# Nanobody edits against a RelE/StbE family toxin

Target, an addiction module RelE/StbE family toxin from Nevskiaceae: MKLRFTNRATRDLQRLRAFIADDNPLAARRKIDVLRRSIRTLLDQPQIGREIDQASGMRQWIAGDYVVRYFIDDQILTVNRIWHGKEERPALG

Starting nanobody, numbered sequentially along the chain: EVQLVESGGGLVQAGGSLRLSCVASGITLRNNITAWYRQPPGNERDWVATIGRIRPRYADSVKGRFTVSRDNAKNTLYLQMNSLEPEDTATYYCWDFHDEIWGQGTLVTVSS

A model of the two together, with the target as the first chain:
Amino acid sequence: MKLRFTNRATRDLQRLRAFIADDNPLAARRKIDVLRRSIRTLLDQPQIGREIDQASGMRQWIAGDYVVRYFIDDQILTVNRIWHGKEERPALG
Amino acid sequence: EVQLVESGGGLVQAGGSLRLSCVASGITLRNNITAWYRQPPGNERDWVATIGRIRPRYADSVKGRFTVSRDNAKNTLYLQMNSLEPEDTATYYCWDFHDEIWGQGTLVTVSS
């Protein structure tokens, strides 16, 4: 199974790193690296996240302090959004 | 850059058929999960059908009447609508789950 990130998920990771750096600059890189490794373990159990949307088959998974939204289509796991559990979720259009 | 453009809407009598098209640019539809949604007048947007690389999915209200399909050579998503009912009256939108982008919509009016 292959792992992909949408453009939005890639920007989410960049935002999360910047946000952590404002609070704890020395830990920012390490926390994002831990998060990336946690997401890769999702490939071993791709259906562990709770299905939250019938239309897309979107799943939501809690990785420590983070929420990961992803979907699976034909052996590809695509991460769509990532945010910290204490963040307010951006409005969707 | 990424655009979805719907067409094929119009006025049709109940029991009739209509085919909607959604032409994509800036993305390859075969690689994405895409969907049709509809917004009845004065109501919220409702899911209609979804297609990805494998079997399409449908809302219960349209199963057996509507068929979503894709022409990869034309990078175009279709919605074949049969046995139309007045309750199918809505603006129909295509949506891309990967880039989270909507088309402009195409109006379908079903008269009794």

All structures and binding effects described here were predicted by computation, and none was measured in a laboratory.

## I33L/I54T

In the starting design, I33 of CDR1 rested against target F71 and D73, and I54 of CDR2 against target D74. The pair of edits was expected to enhance affinity, and the mutant became the baseline.

L33 lay on target S56 and F71, while T54 stayed on D74. Binder N32 gained a hydrogen bond to target R4, and binder H98 reached R4 and T78. Leucine may have fitted the aromatic ring better, and threonine may have suited the acidic loop, but their effects were not separated.

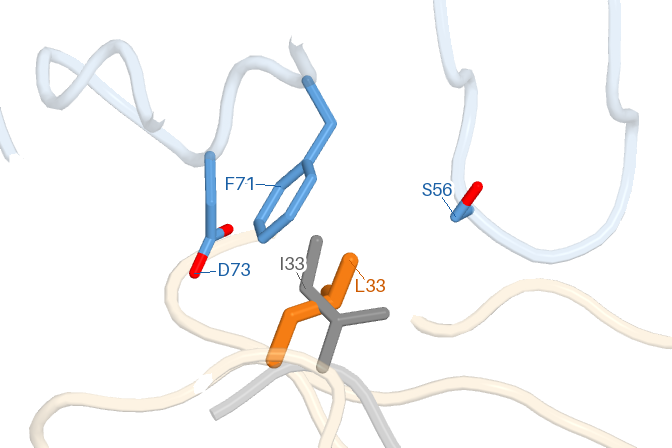
I33L near target S56, F71 and D73, with the old side chain gray, the new one orange and target residues blue. Here and below, any dashes link polar atoms that lie close in one sampled model; the text counts only contacts that most of the models share.

## L33G/Y58R

L33 covered target S56 and F71, whereas Y58 in CDR2 only grazed target Q54. A large reduction in affinity was expected, and no reliable complex emerged. Glycine probably left the F71 ring uncovered, although the new arginine could also have contributed.

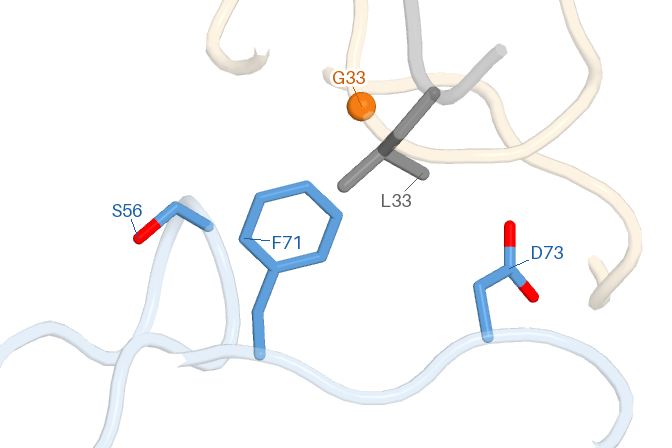
L33G beside target S56, F71 and D73.

## H98K/E100D

In CDR3, H98 hydrogen-bonded to target R4 and touched F71 and T78. E100 formed a salt bridge with target R8 and a hydrogen bond with N80. These edits were expected to reduce affinity sharply, leaving the binding position uncertain. Lysine may have been repelled by the nearby arginines, and the shorter aspartate may have fallen short of its partners.

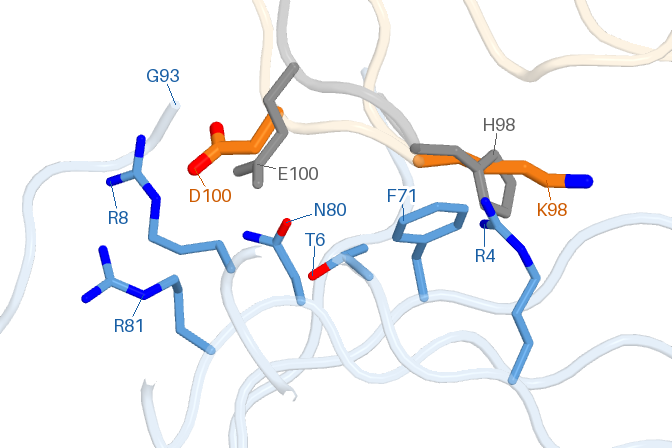
H98K/E100D among target R4, R8, F71, N80 and R81.

## N32Q/H98V

N32 in CDR1 and H98 both hydrogen-bonded to target R4. Expected affinity hardly moved, so the baseline stayed.

Q32 made no lasting contact, and V98 sat on target T6 and F71. New hydrogen bonds from binder T54 to target D73 and from the binder D99 backbone to target R8 may have offset the lost ones.

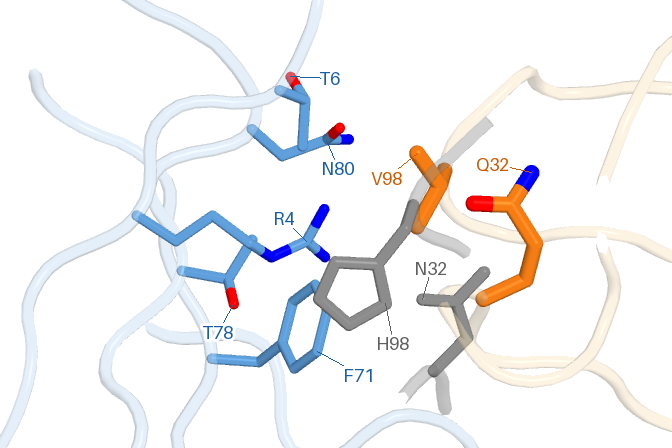
N32Q/H98V near target R4, T6 and F71.

## N31D/H98N

N31 in CDR1 bonded to target R4 through its backbone, and H98 lay against R4, F71 and T78. This mutant was expected to bind about as well as the baseline and was not kept.

D31 preserved the backbone bond, while N98 merely brushed the surface. Binder N32 lost target R4 and binder F97 left F71, but binder E100 gained a salt bridge to target R81, perhaps an even trade.

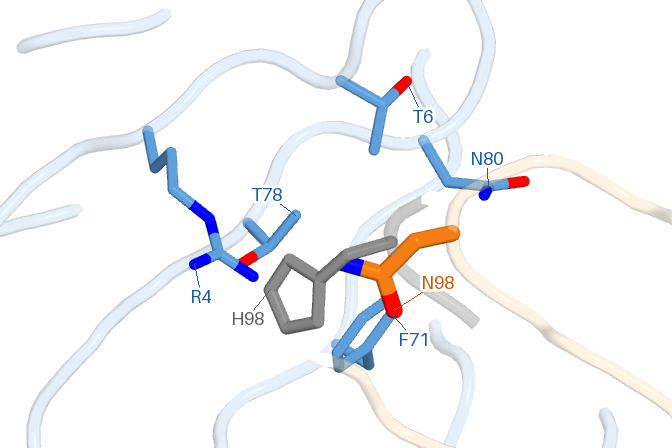
H98N near target R4, F71 and T78.

## W95E/F97S

W95 in CDR3 lay on the target's terminal G93, and F97 spread over target A55, S56 and F71. Expected affinity fell steeply, with no dependable binding geometry. Swapping both aromatic rings for polar groups probably removed buried surface and may have disturbed the loop.

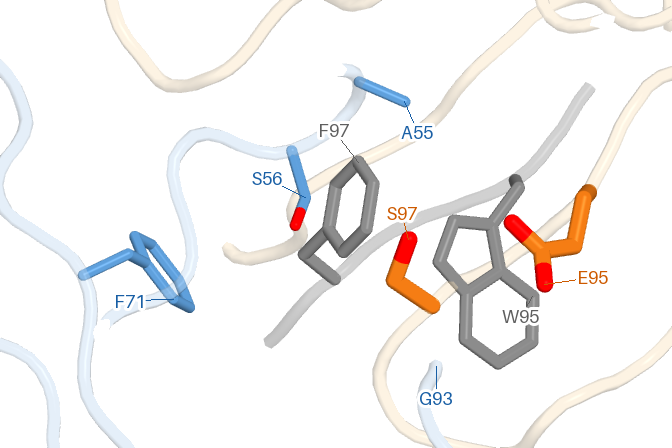
W95E/F97S near target A55, S56, F71 and G93.

## T50M/G52S

T50 in CDR2 touched target A55 and hydrogen-bonded to its backbone, while G52 barely reached target D73. The mutant was expected to reduce affinity greatly and could not be placed with confidence. Methionine lacks the bonding hydroxyl, and serine may have crowded a spot suited to glycine.

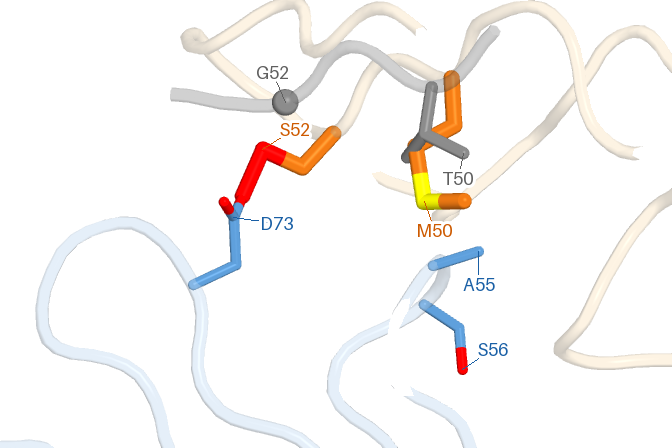
T50M/G52S beside target A55, S56 and D73.

## R57K/H98Q

R57 in CDR2 formed a salt bridge with target E51 and bonded to the Q54 backbone. H98 contacted target R4, F71 and T78. Together the edits were expected to reduce affinity.

K57 kept the backbone bond but lost the salt bridge, and Q98 settled on target T6 and F71. Since V98 had shifted similarly without an apparent penalty, the lysine was the likelier cause.

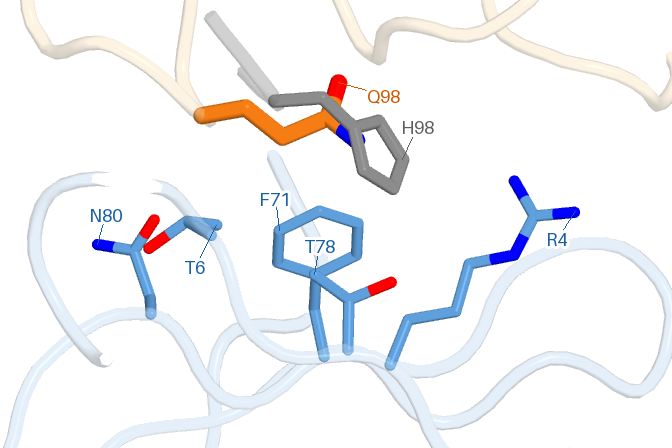
H98Q near target R4, T6 and F71.

## L33Y/G52Q

L33 sat against target S56 and F71, with G52 at the edge of target D73. Much weaker binding was expected, and no convincing arrangement was found. Enlarging both residues plausibly overfilled the space beside the target strand.

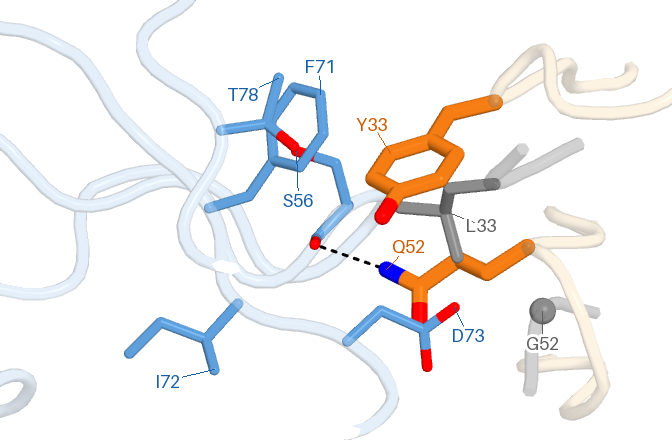
L33Y/G52Q beside target S56, F71 and D73.

## G52V/T54V

G52 scarcely met target D73, and T54 leaned on target D74. The valines were expected to reduce affinity substantially.

V52 pressed on target F71 and D73 and V54 stayed on D74, but binder R53 lost its packing against target D73 and I76. Every mutant that replaced G52 fared badly, suggesting a need for glycine's small size or backbone freedom, though each carried another edit.

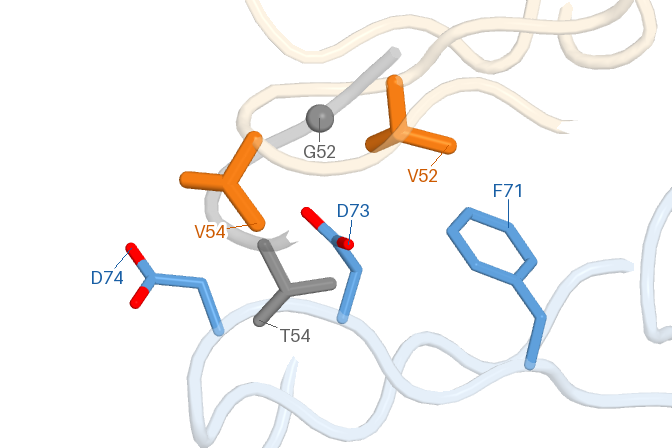
G52V/T54V near target F71, D73 and D74.

## T54N/E100R

T54 touched target D74, while E100 paired with target R8 and N80. A reduction in affinity was expected.

N54 added a backbone bond to target D73. R100 bonded to the backbone of target A91, L92 and G93, but put a positive charge beside R8. Trading attraction for repulsion probably outweighed the new bonds.

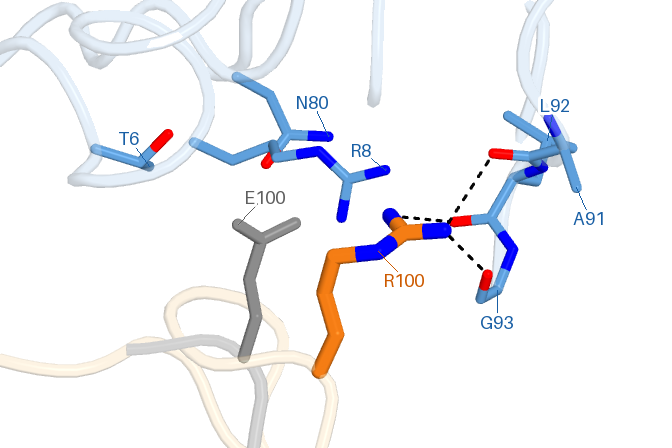
E100R near target R8, N80, A91, L92 and G93.

## N31D/N32H

Both asparagines hydrogen-bonded to target R4, N31 through its backbone. Their replacement was expected to enhance affinity, and this mutant became the baseline.

Neither new residue held a steady contact, and binder H98 also let go of target R4 and T78. Meanwhile, the binder F97 backbone bonded to target N80, and binder W102 reached target G93. CDR3 may have settled more favorably, but the contacts did not clearly explain the gain.

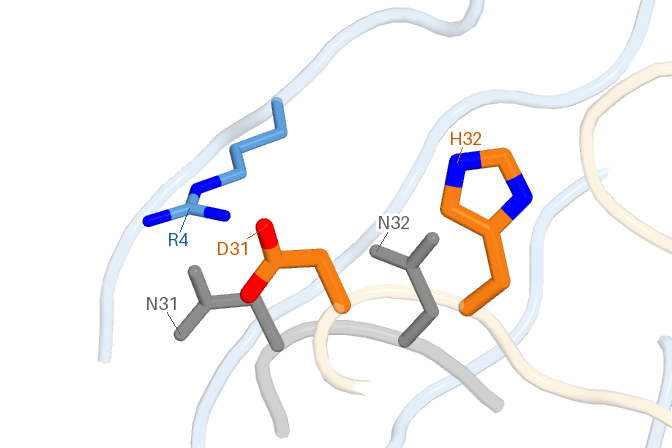
N31D/N32H near target R4.

## T28I/H98N

T28 in CDR1 had no stable target contact, and H98 now rested only on target F71. Affinity was expected to stay about the same, and the baseline was retained.

I28 likewise made no contact, and N98 only skimmed the target. A new bond from binder T54 to target D73 may have balanced the packing lost by binder T50 and F97.

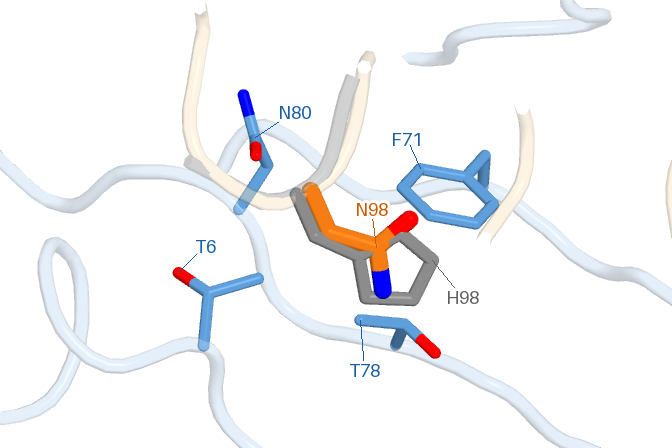
H98N near target T6, F71, T78 and N80.

## D99N/E100R

The D99 backbone bonded to target R8, and E100 formed salt bridges with target R8 and R81. Removing these CDR3 acids was expected to reduce affinity.

N99 lost contact, and R100 faced both arginines with a like charge. As in the earlier E100R mutant, repulsion was the likely cost.

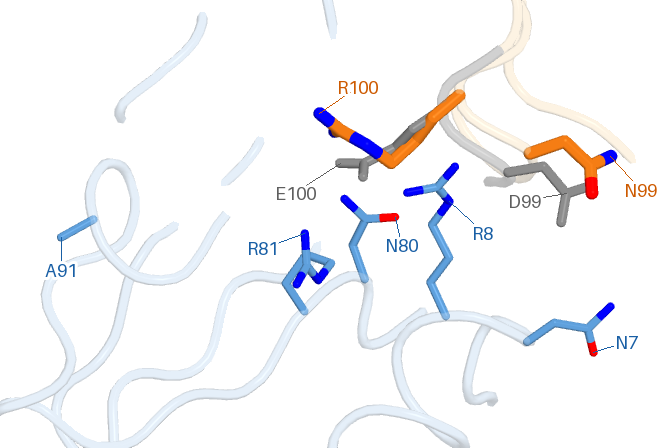
D99N/E100R near target R8, N80 and R81.

## R53S/E100H

R53 in CDR2 lay along target D73, D74 and I76, close to the like-charged R4. E100 bridged target R8 and R81. The expected outcome was a large loss of affinity.

S53 kept the backbone bond to target D73 but packed only against D74. H100 touched target R8 and bonded to N80 without forming salt bridges. The missing negative charge probably mattered, and the smaller serine may have added to the loss.

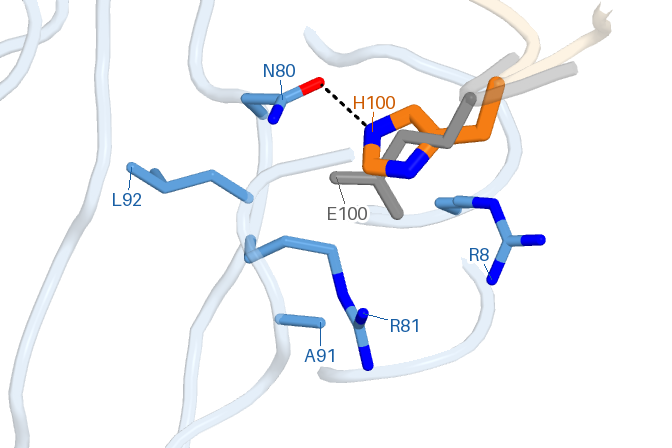
E100H near target R8, N80 and R81.

## P56L/H98N

P56 in CDR2 made no steady target contact, and H98 touched target F71. The combination was expected to enhance affinity and was carried forward as the baseline.

L56 also stayed off the target, while N98 lay on target T6. Binder R53 exchanged its packing on target D73 and I76 for a salt bridge with D74, and binder T54 hydrogen-bonded to D73. Earlier H98N mutants had been neutral, so removing proline may have let CDR2 adjust, though P56L was never tested alone.

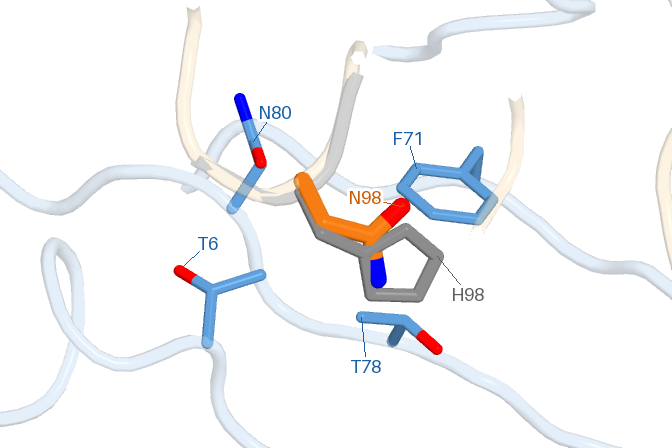
H98N beside target T6, F71 and N80.

## R53I/T54S

R53 formed a salt bridge with target D74, and T54 hydrogen-bonded to target D73 and D74. No appreciable change in affinity was expected, so the baseline stood.

Both new residues kept backbone bonds to target D73, and S54 still bonded to D74. Isoleucine gave up the salt bridge but removed a positive charge near target R4, which paired with binder D31. These effects may have canceled.

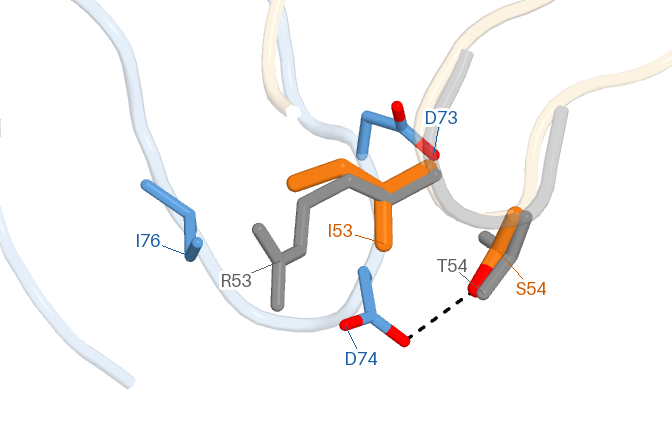
R53I/T54S beside target D73, D74 and I76.

## The final design

The best design combined I33L/I54T, N31D/N32H and P56L/H98N. It had a confidently modelled interface and was expected to bind far more strongly than the starting nanobody.

Final sequence: EVQLVESGGGLVQAGGSLRLSCVASGITLRDHLTAWYRQPPGNERDWVATIGRTRLRYADSVKGRFTVSRDNAKNTLYLQMNSLEPEDTATYYCWDFNDEIWGQGTLVTVSS

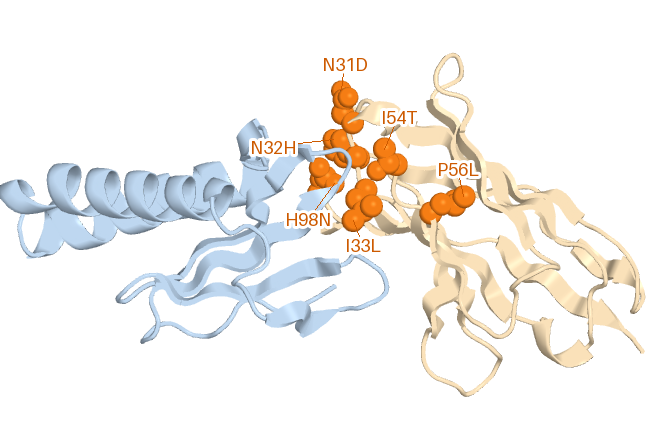
The final complex, with the target pale blue, the binder pale orange and side chains that differ from the start as orange spheres.

## What the target wanted

The predictions favored glutamate at binder position 100, facing target R8, N80 and R81. They also favored leucine at 33 over target S56 and F71, with aromatic W95 and F97 against target G93 and S56.

In CDR2, the favored pattern was T50 bonding to target A55, glycine at 52, and a small hydroxyl-bearing residue at 54 beside target D73 and D74. Binder R55, never edited, bonded to the target backbone from Q54 to S56. Position 53 appeared to accept arginine or isoleucine, and 98 accepted histidine, valine or asparagine. Gains also accompanied edits at 31, 32 and 56, which made no steady contact in the final model.

Because edits came in pairs, individual effects remained inferences. The predictions argued against replacing E100, adding a side chain at 52, using glycine or tyrosine at 33, stripping the CDR3 aromatics, or placing positive CDR3 residues near the target's arginines.